Tuning a minibinder against a phage repressor

The surface this binder covers is made of a largely hydrophobic helical face, a neighbouring loop with exposed backbone, and a polar rim. It belongs to the bacteriophage CI repressor from Sodalis, and the binder is a helical protein of 66 residues. All structures and changes in binding here come from prediction, not measurement.

Target sequence: MNYSTKPILTINFKAGGGAVLDRIIQSYGFDTKIEYCKHLGITASNLSMRYKRDLYPSDLVVKCLVNTGVRMEWLTGGQ

Starting binder sequence: SEIIRFLFQHVKHYKKQGGGLDFYKENKKDIIKLLKKSGVSDEEIKEVLKKMYILIKKDEDEEENQ

In silico complex, binder last:
């Protein structure tokens, strides 16, 4: 029974990695995914494969929180 | 701290995806910056990094119970 909770962030790692990637790129304020790739030092093909696999990008989330000031809840779950 | 719990959730998930100590090594500087931005003392940051390292290595113990 949930009676009095501080919001405990619970991450749905299966909700779709692509949506998280979109929010990451938005957080940096880049107009293109290519700008994001240049920032990270990864290839466009690498980023495209992450979207295709739709896996939660744990490493990129951490980097994003450091490099931006976005809220953890929004970045991971869209809230 | 909320940020510390958040970091450990991500470390655990990265490990399940086949990652390992490379997450720690590649992101150590970023993790330190994030913790400092959140007001975590230098002393506590050292403890977080130590616990994170132990957590990554500890995952291997679960399957040995059989």
């Amino acid at each position: 029974m949930n009676y009095s909770t501080k919001p405990i962030l619970t991450i749905n790692f299966k909700a779709g990695g692509g949506a998280v990637l979109d929010r990451i790129i938005q957080s940096y304020g880049f107009d293109t995914k290519i700008e994001y790739c240049k920032h990270l030092g990864i290839t466009a093909s690498n980023l495209s494969m992450r979207y295709k696999r739709d896996l939660y990008p744990s490493d990129l989330v951490v980097k994003c929180l450091v490099n931006t000031g976005v809220r953890m809840e929004w970045l991971t779950g869209g809230q | 701290s909320e940020i510390i719990r958040f970091l450990f959730q991500h470390v655990k998930h990265y490990k399940k995806q086949g990652g390992g100590l490379d997450f720690y090594k590649e992101n150590k500087k970023d993790i330190i910056k994030l913790l400092k931005k959140s007001g975590v003392s230098d002393e506590e940051i050292k403890e977080v990094l130590k616990k994170m390292y132990i957590l990554i290595k500890k995952d291997e113990d679960e399957e040995e119970n059989q």

Each trial mutates the working design, the best binder so far, and is compared with it. Mutations carry forward only where stated. Residues belong to the binder unless marked as the target's.

Trial 1 makes E47K in helix 3, where the glutamate has no lasting contact with the target. Computed binding is essentially unchanged. The lysine finds no partner either, so the charge reversal is probably too remote to matter.

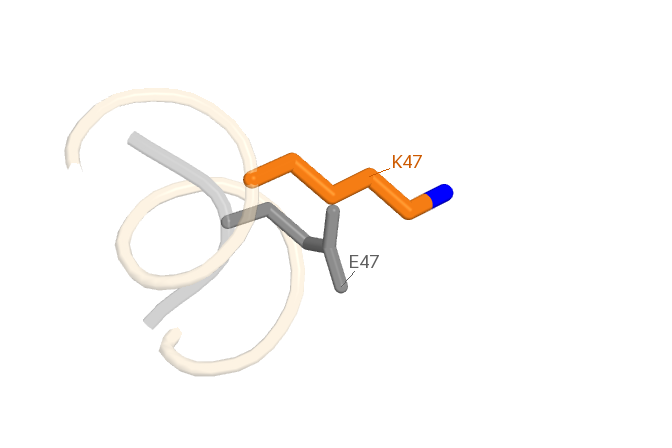
E47K, with the old side chain gray and the new one orange; target residues, blue in close-ups, are too distant to appear. Each close-up shows one of several predicted models, with close polar atoms joined by dashes; the text follows the consensus of the predictions, so the two can differ.

Trial 2 makes E2L in helix 1. E2 rests against target M72, close to the like charge of target E73. The predicted effect is neutral. Leucine removes that charge and reaches target L9 as well as M72, but R5 leaves target I8, so gain and loss may cancel.

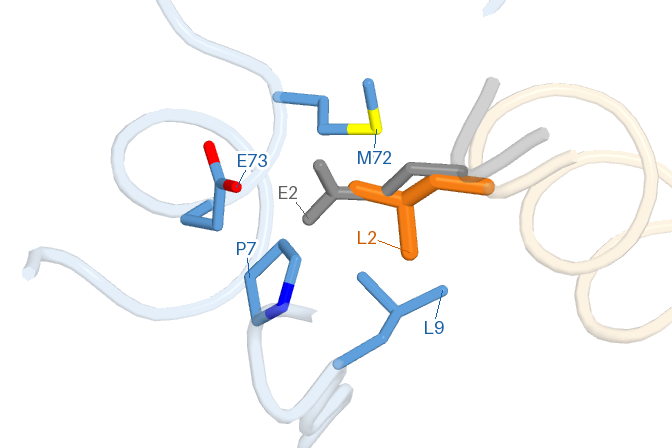
E2L beside target P7, L9, M72 and E73.

Trial 3 combines F6S, H10Q, H13T and K33L. In helix 1, F6 sits in a hydrophobic patch of target L9, I11, V61, L65, M72 and T76, H10 hydrogen-bonds to target Y56, and H13 lies against target F13 and Y56. K33, in helix 2, touches target V66. The variant is expected to be a weaker binder. It cannot be placed reliably on the target. Removing so many rings plausibly costs packing, though no single mutation can be blamed.

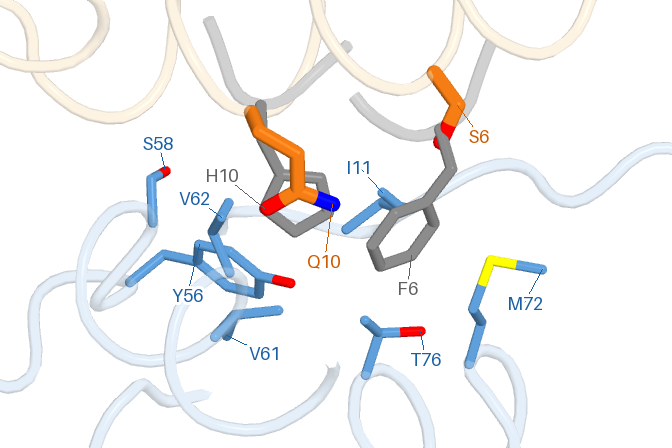
H10Q and F6S, overlaid on the working design's pose, near target I11, Y56, S58, V61 and M72.

Trial 4 makes F6A alone, removing the ring from that hydrophobic patch. The mutation is predicted to be harmless. Alanine reaches only target M72, while Q9 gains a hydrogen bond to the backbone of target I11 and contact with target F13. These may compensate, but the contacts do not fully explain the tolerance.

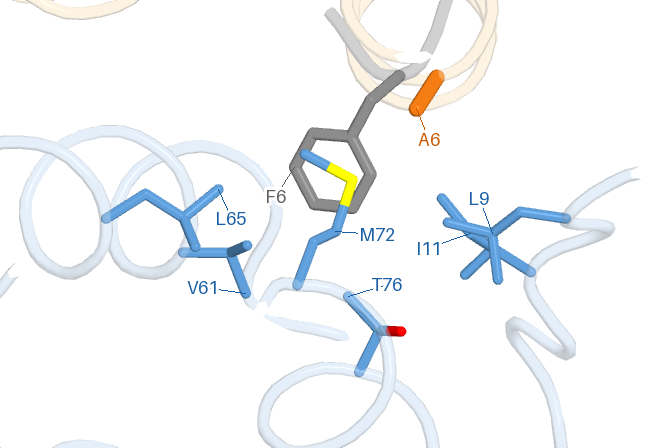
F6A among target L9, I11, V61, L65, M72 and T76.

Trial 5 brings together E2A, I3V, N27F and D30A. E2 touches target M72 and I3 grazes it, while in helix 2, N27 hydrogen-bonds to target K63 and D30 forms a salt bridge with it. Computed binding holds level. A2 and V3 make no stable contact, F27 covers target S58, D59 and V62, and A30 touches target K63. New packing may offset the lost polar bonds.

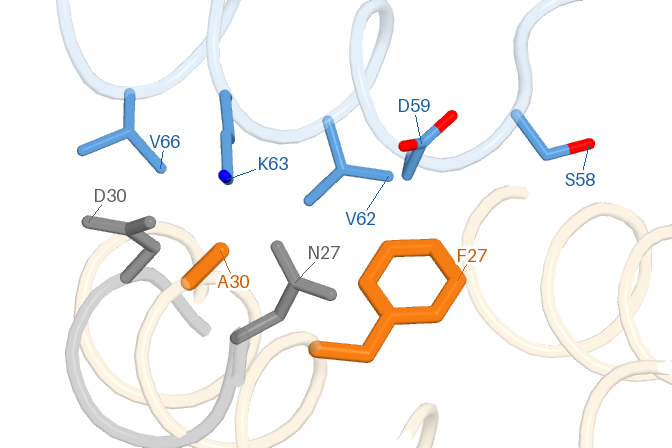
N27F and D30A near target S58, D59, V62 and K63.

Trial 6 makes R5T. The arginine lies along target I8 and hydrogen-bonds to the backbone of target L9. By the model, the variant is about as likely to bind. Threonine keeps neither contact, suggesting that they add little, perhaps because ordering a flexible arginine has its own cost.

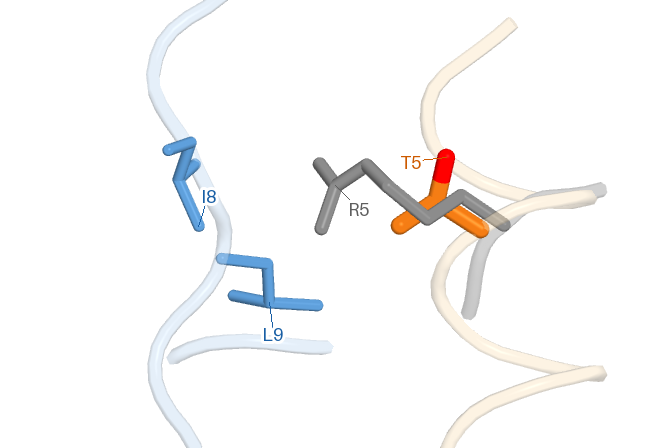
R5T beside target I8 and L9.

Trial 7 combines R5L, L7N, D30L and I31N. R5 bonds to the target's loop, D30 pairs with target K63, and L7 and, faintly, I31 touch target V62. Computed binding goes down sharply. No dependable arrangement of the complex emerges. Since R5 and D30 are replaced without harm in earlier trials, one possibility is that the polar asparagines disturb hydrophobic packing between the binder's helices.

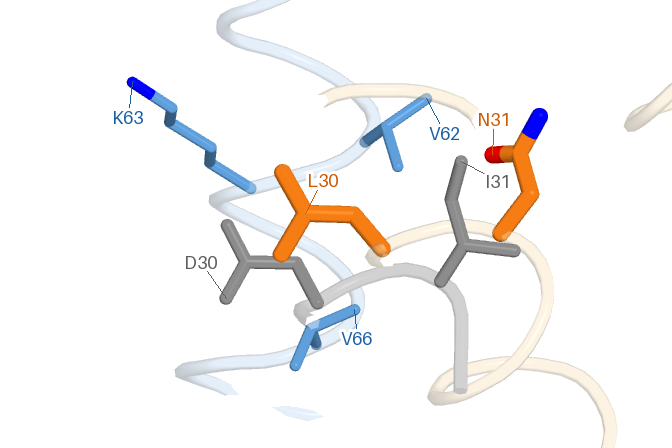
D30L and I31N near target V62, K63 and V66.

Trial 8 makes Y14E in helix 1, where the tyrosine leans on target S58 and D59. The predicted effect is strongly positive, and Y14E enters the working design. Glutamate hydrogen-bonds to target S58, whose hydroxyl probably suits a carboxylate better than a bulky ring. The binder also seems to settle differently: Q9 gains a backbone bond to target I11 and contact with target F13, and N27 meets target D59, while E2 leaves target M72 and H10 leaves target V61.

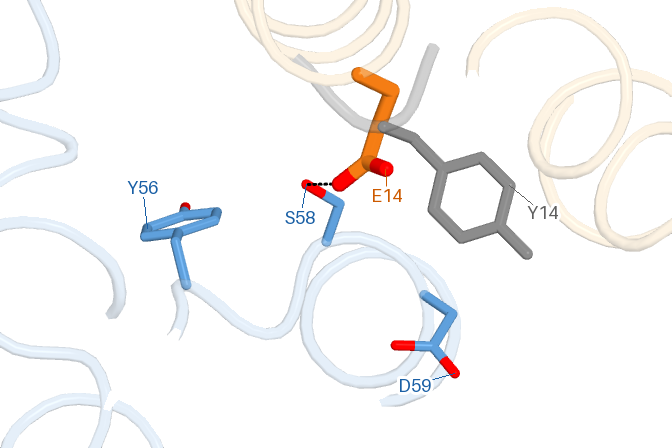
Y14E beside target Y56, S58 and D59.

Trial 9 makes E2K, Q9F, H10E and F23Q. E2 is near target E73, Q9 bonds to the backbone of target L9 and I11, H10 bonds to target Y56, and F23, in helix 2, covers target S58, D59 and V62. A much weaker binder is expected. K2 gains a salt bridge with target E73 and E10 bonds to target Y56 and S58, but F9 lacks the backbone bonds, Q23 loses contact, and E14 loses its bond to target S58. E10 may compete with E14 and crowd negative charge near target D59.

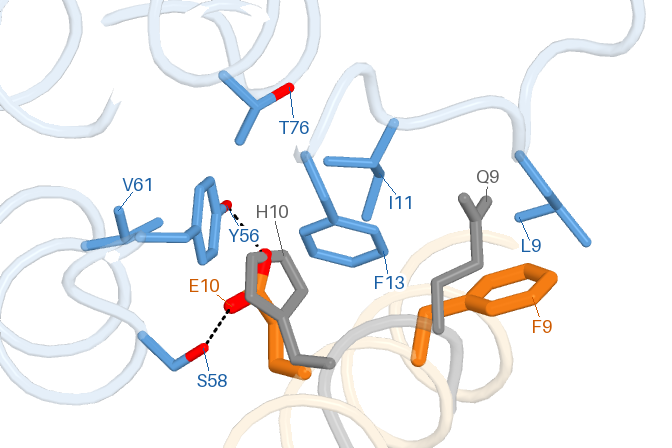
H10E and Q9F near target L9, I11, F13, Y56 and S58.

Trial 10 combines E2D, F6Y, L7F and F23A. E2 neighbours target E73, F6 fills the hydrophobic patch, L7 brushes target V62, and F23 covers target S58, D59 and V62. The model makes this variant far less likely to bind. Its placement is too uncertain to read contacts from. A buried hydroxyl at position 6, crowding at 7 or a cavity at 23 could each contribute.

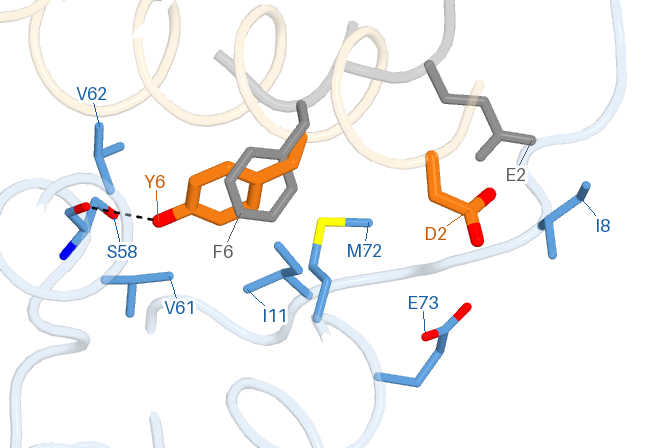
F6Y and E2D near target I11, V61, M72 and E73.

Trial 11 makes Q17L in helix 1, at a glutamine with no persistent target contact in the working design. Computed binding barely moves. Leucine also stays clear of the target, which probably explains the indifference, although H13 slips off target Y56.

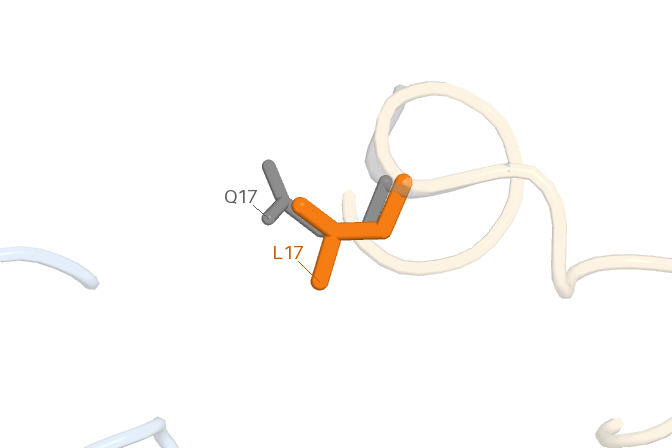
Q17L, with no target residue near enough to draw.

Trial 12 makes I3N, replacing an isoleucine that only grazes target M72. This is predicted to be harmful. Asparagine grazes the same residue and E2 regains contact with it, but H13 leaves target Y56 and K37 loses its bond to the backbone of target T68. With valine tolerated in trial 5, a nonpolar residue here may help seat the helices.

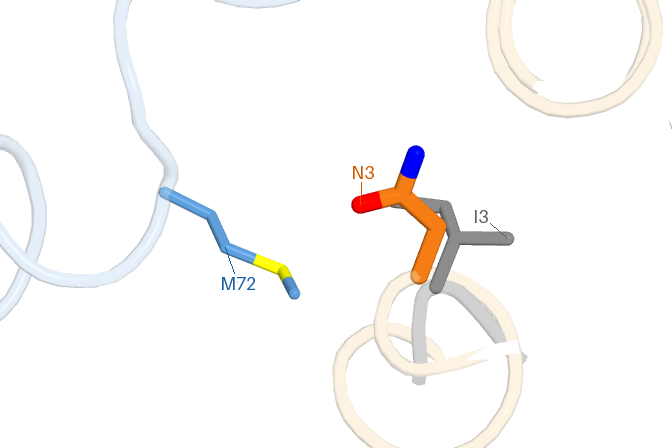
I3N beside target M72.

Trial 13 makes E2K, F23Y, D30T and K37E. E2 is near target E73, F23 covers target S58, D59 and V62, D30 pairs with target K63, and K37 bonds to the backbone of target L65, V66 and T68. The predicted effect is negative. K2 again pairs with target E73, but Y23 misses target V62, T30 has no salt bridge, and E37 merely brushes target V66. Glutamate cannot donate hydrogen bonds to backbone carbonyls, which may account for part of the loss.

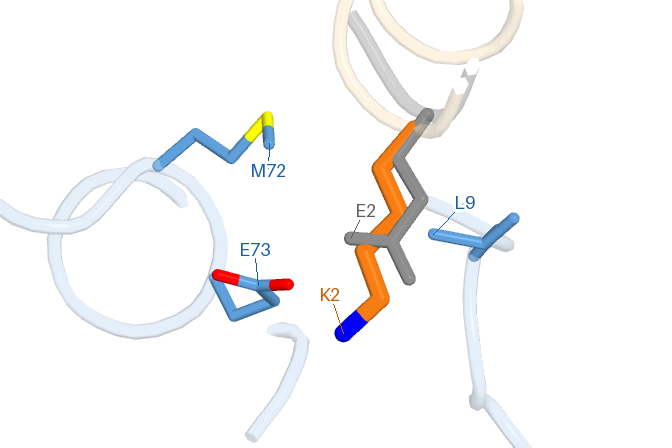
E2K beside target L9, M72 and E73.

Trial 14 combines Q9M, S38N, E47K and E62D. Q9 bonds to the backbone of target L9 and I11 and touches target F13, while the others have no regular target contact. Computed binding goes up, and all four mutations join the working design. Methionine lies against target T10 and I11, and the rest remain out of contact. Nonpolar packing along the loop is a plausible cause, though Q9M is not tested alone.

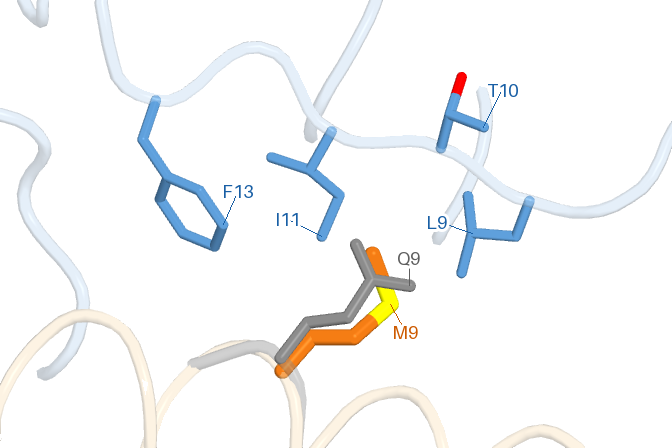
Q9M beside target L9, T10, I11 and F13.

Trial 15 makes R5N, F6Y, E14D and L34Q. R5 bonds to the backbone of target L9, F6 occupies the hydrophobic patch, E14 bonds to target S58, and L34 rests on target L65 and V66. The set is predicted to be very harmful. No trustworthy model of the complex results. Polar groups at positions 6 and 34 may suit the hydrophobic face poorly, and aspartate may be too short to reach target S58.

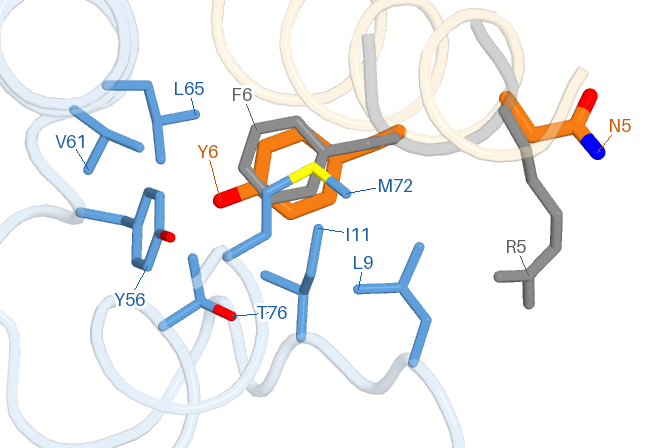
F6Y and R5N near target L9, I11, V61, L65 and M72.

Trial 16 makes D30E, lengthening the side chain that pairs with target K63. Predicted binding stays about the same, so D30 remains. Glutamate touches target K63 without the salt bridge, suggesting, as trial 5 does, that this pairing contributes little.

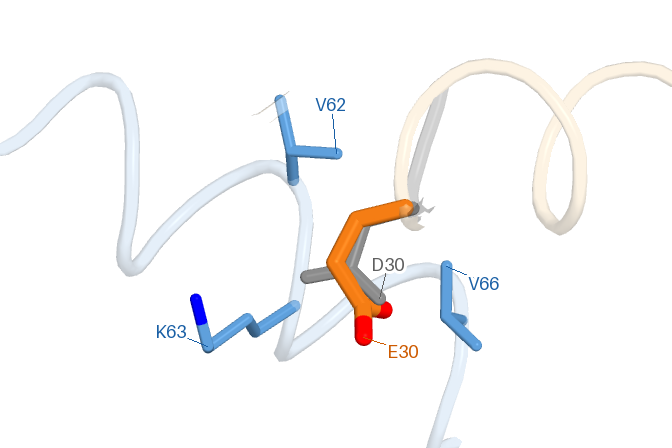
D30E beside target V62, K63 and V66.

The best design carries Q9M, Y14E, S38N, E47K and E62D, and is expected to be a much stronger binder than the starting one.

Final binder sequence: SEIIRFLFMHVKHEKKQGGGLDFYKENKKDIIKLLKKNGVSDEEIKKVLKKMYILIKKDEDDEENQ

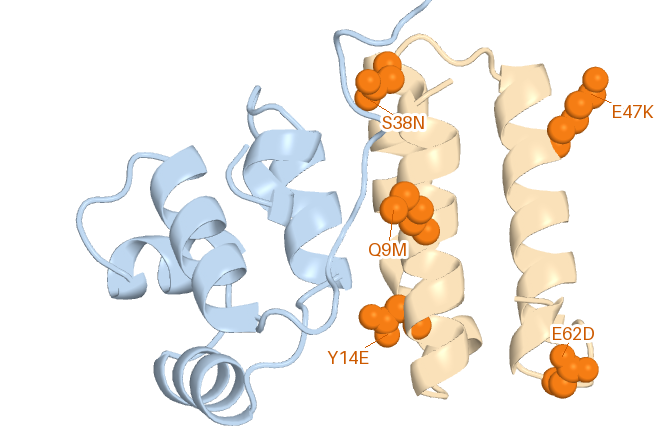
The final complex, with the target pale blue, the binder pale orange and the mutated side chains as orange spheres.

The predictions favor an interface carried by helices 1 and 2. The clearest preference is for glutamate at position 14, hydrogen-bonded to target S58. In helix 1, the favored design also has nonpolar residues at position 3 beside target M72 and position 9 along the target's loop, with H10 and H13 against target F13 and Y56. F6 covers the hydrophobic patch, though alanine is tolerated in the starting design. In helix 2, it keeps an aromatic ring at position 23, leucine at 34 against target L65 and V66, and lysine at 37 for the target's backbone.

The predictions argue against asparagine at position 3. Less certainly, because the mutations come in groups, they disfavor polar replacements at positions 6, 7, 31 and 34, acids at 10 and 37, and loss of the ring at 23. Positions 2, 5, 17, 30 and 47 tolerate some change, and a salt bridge to target E73 does not rescue variants that lose contacts elsewhere.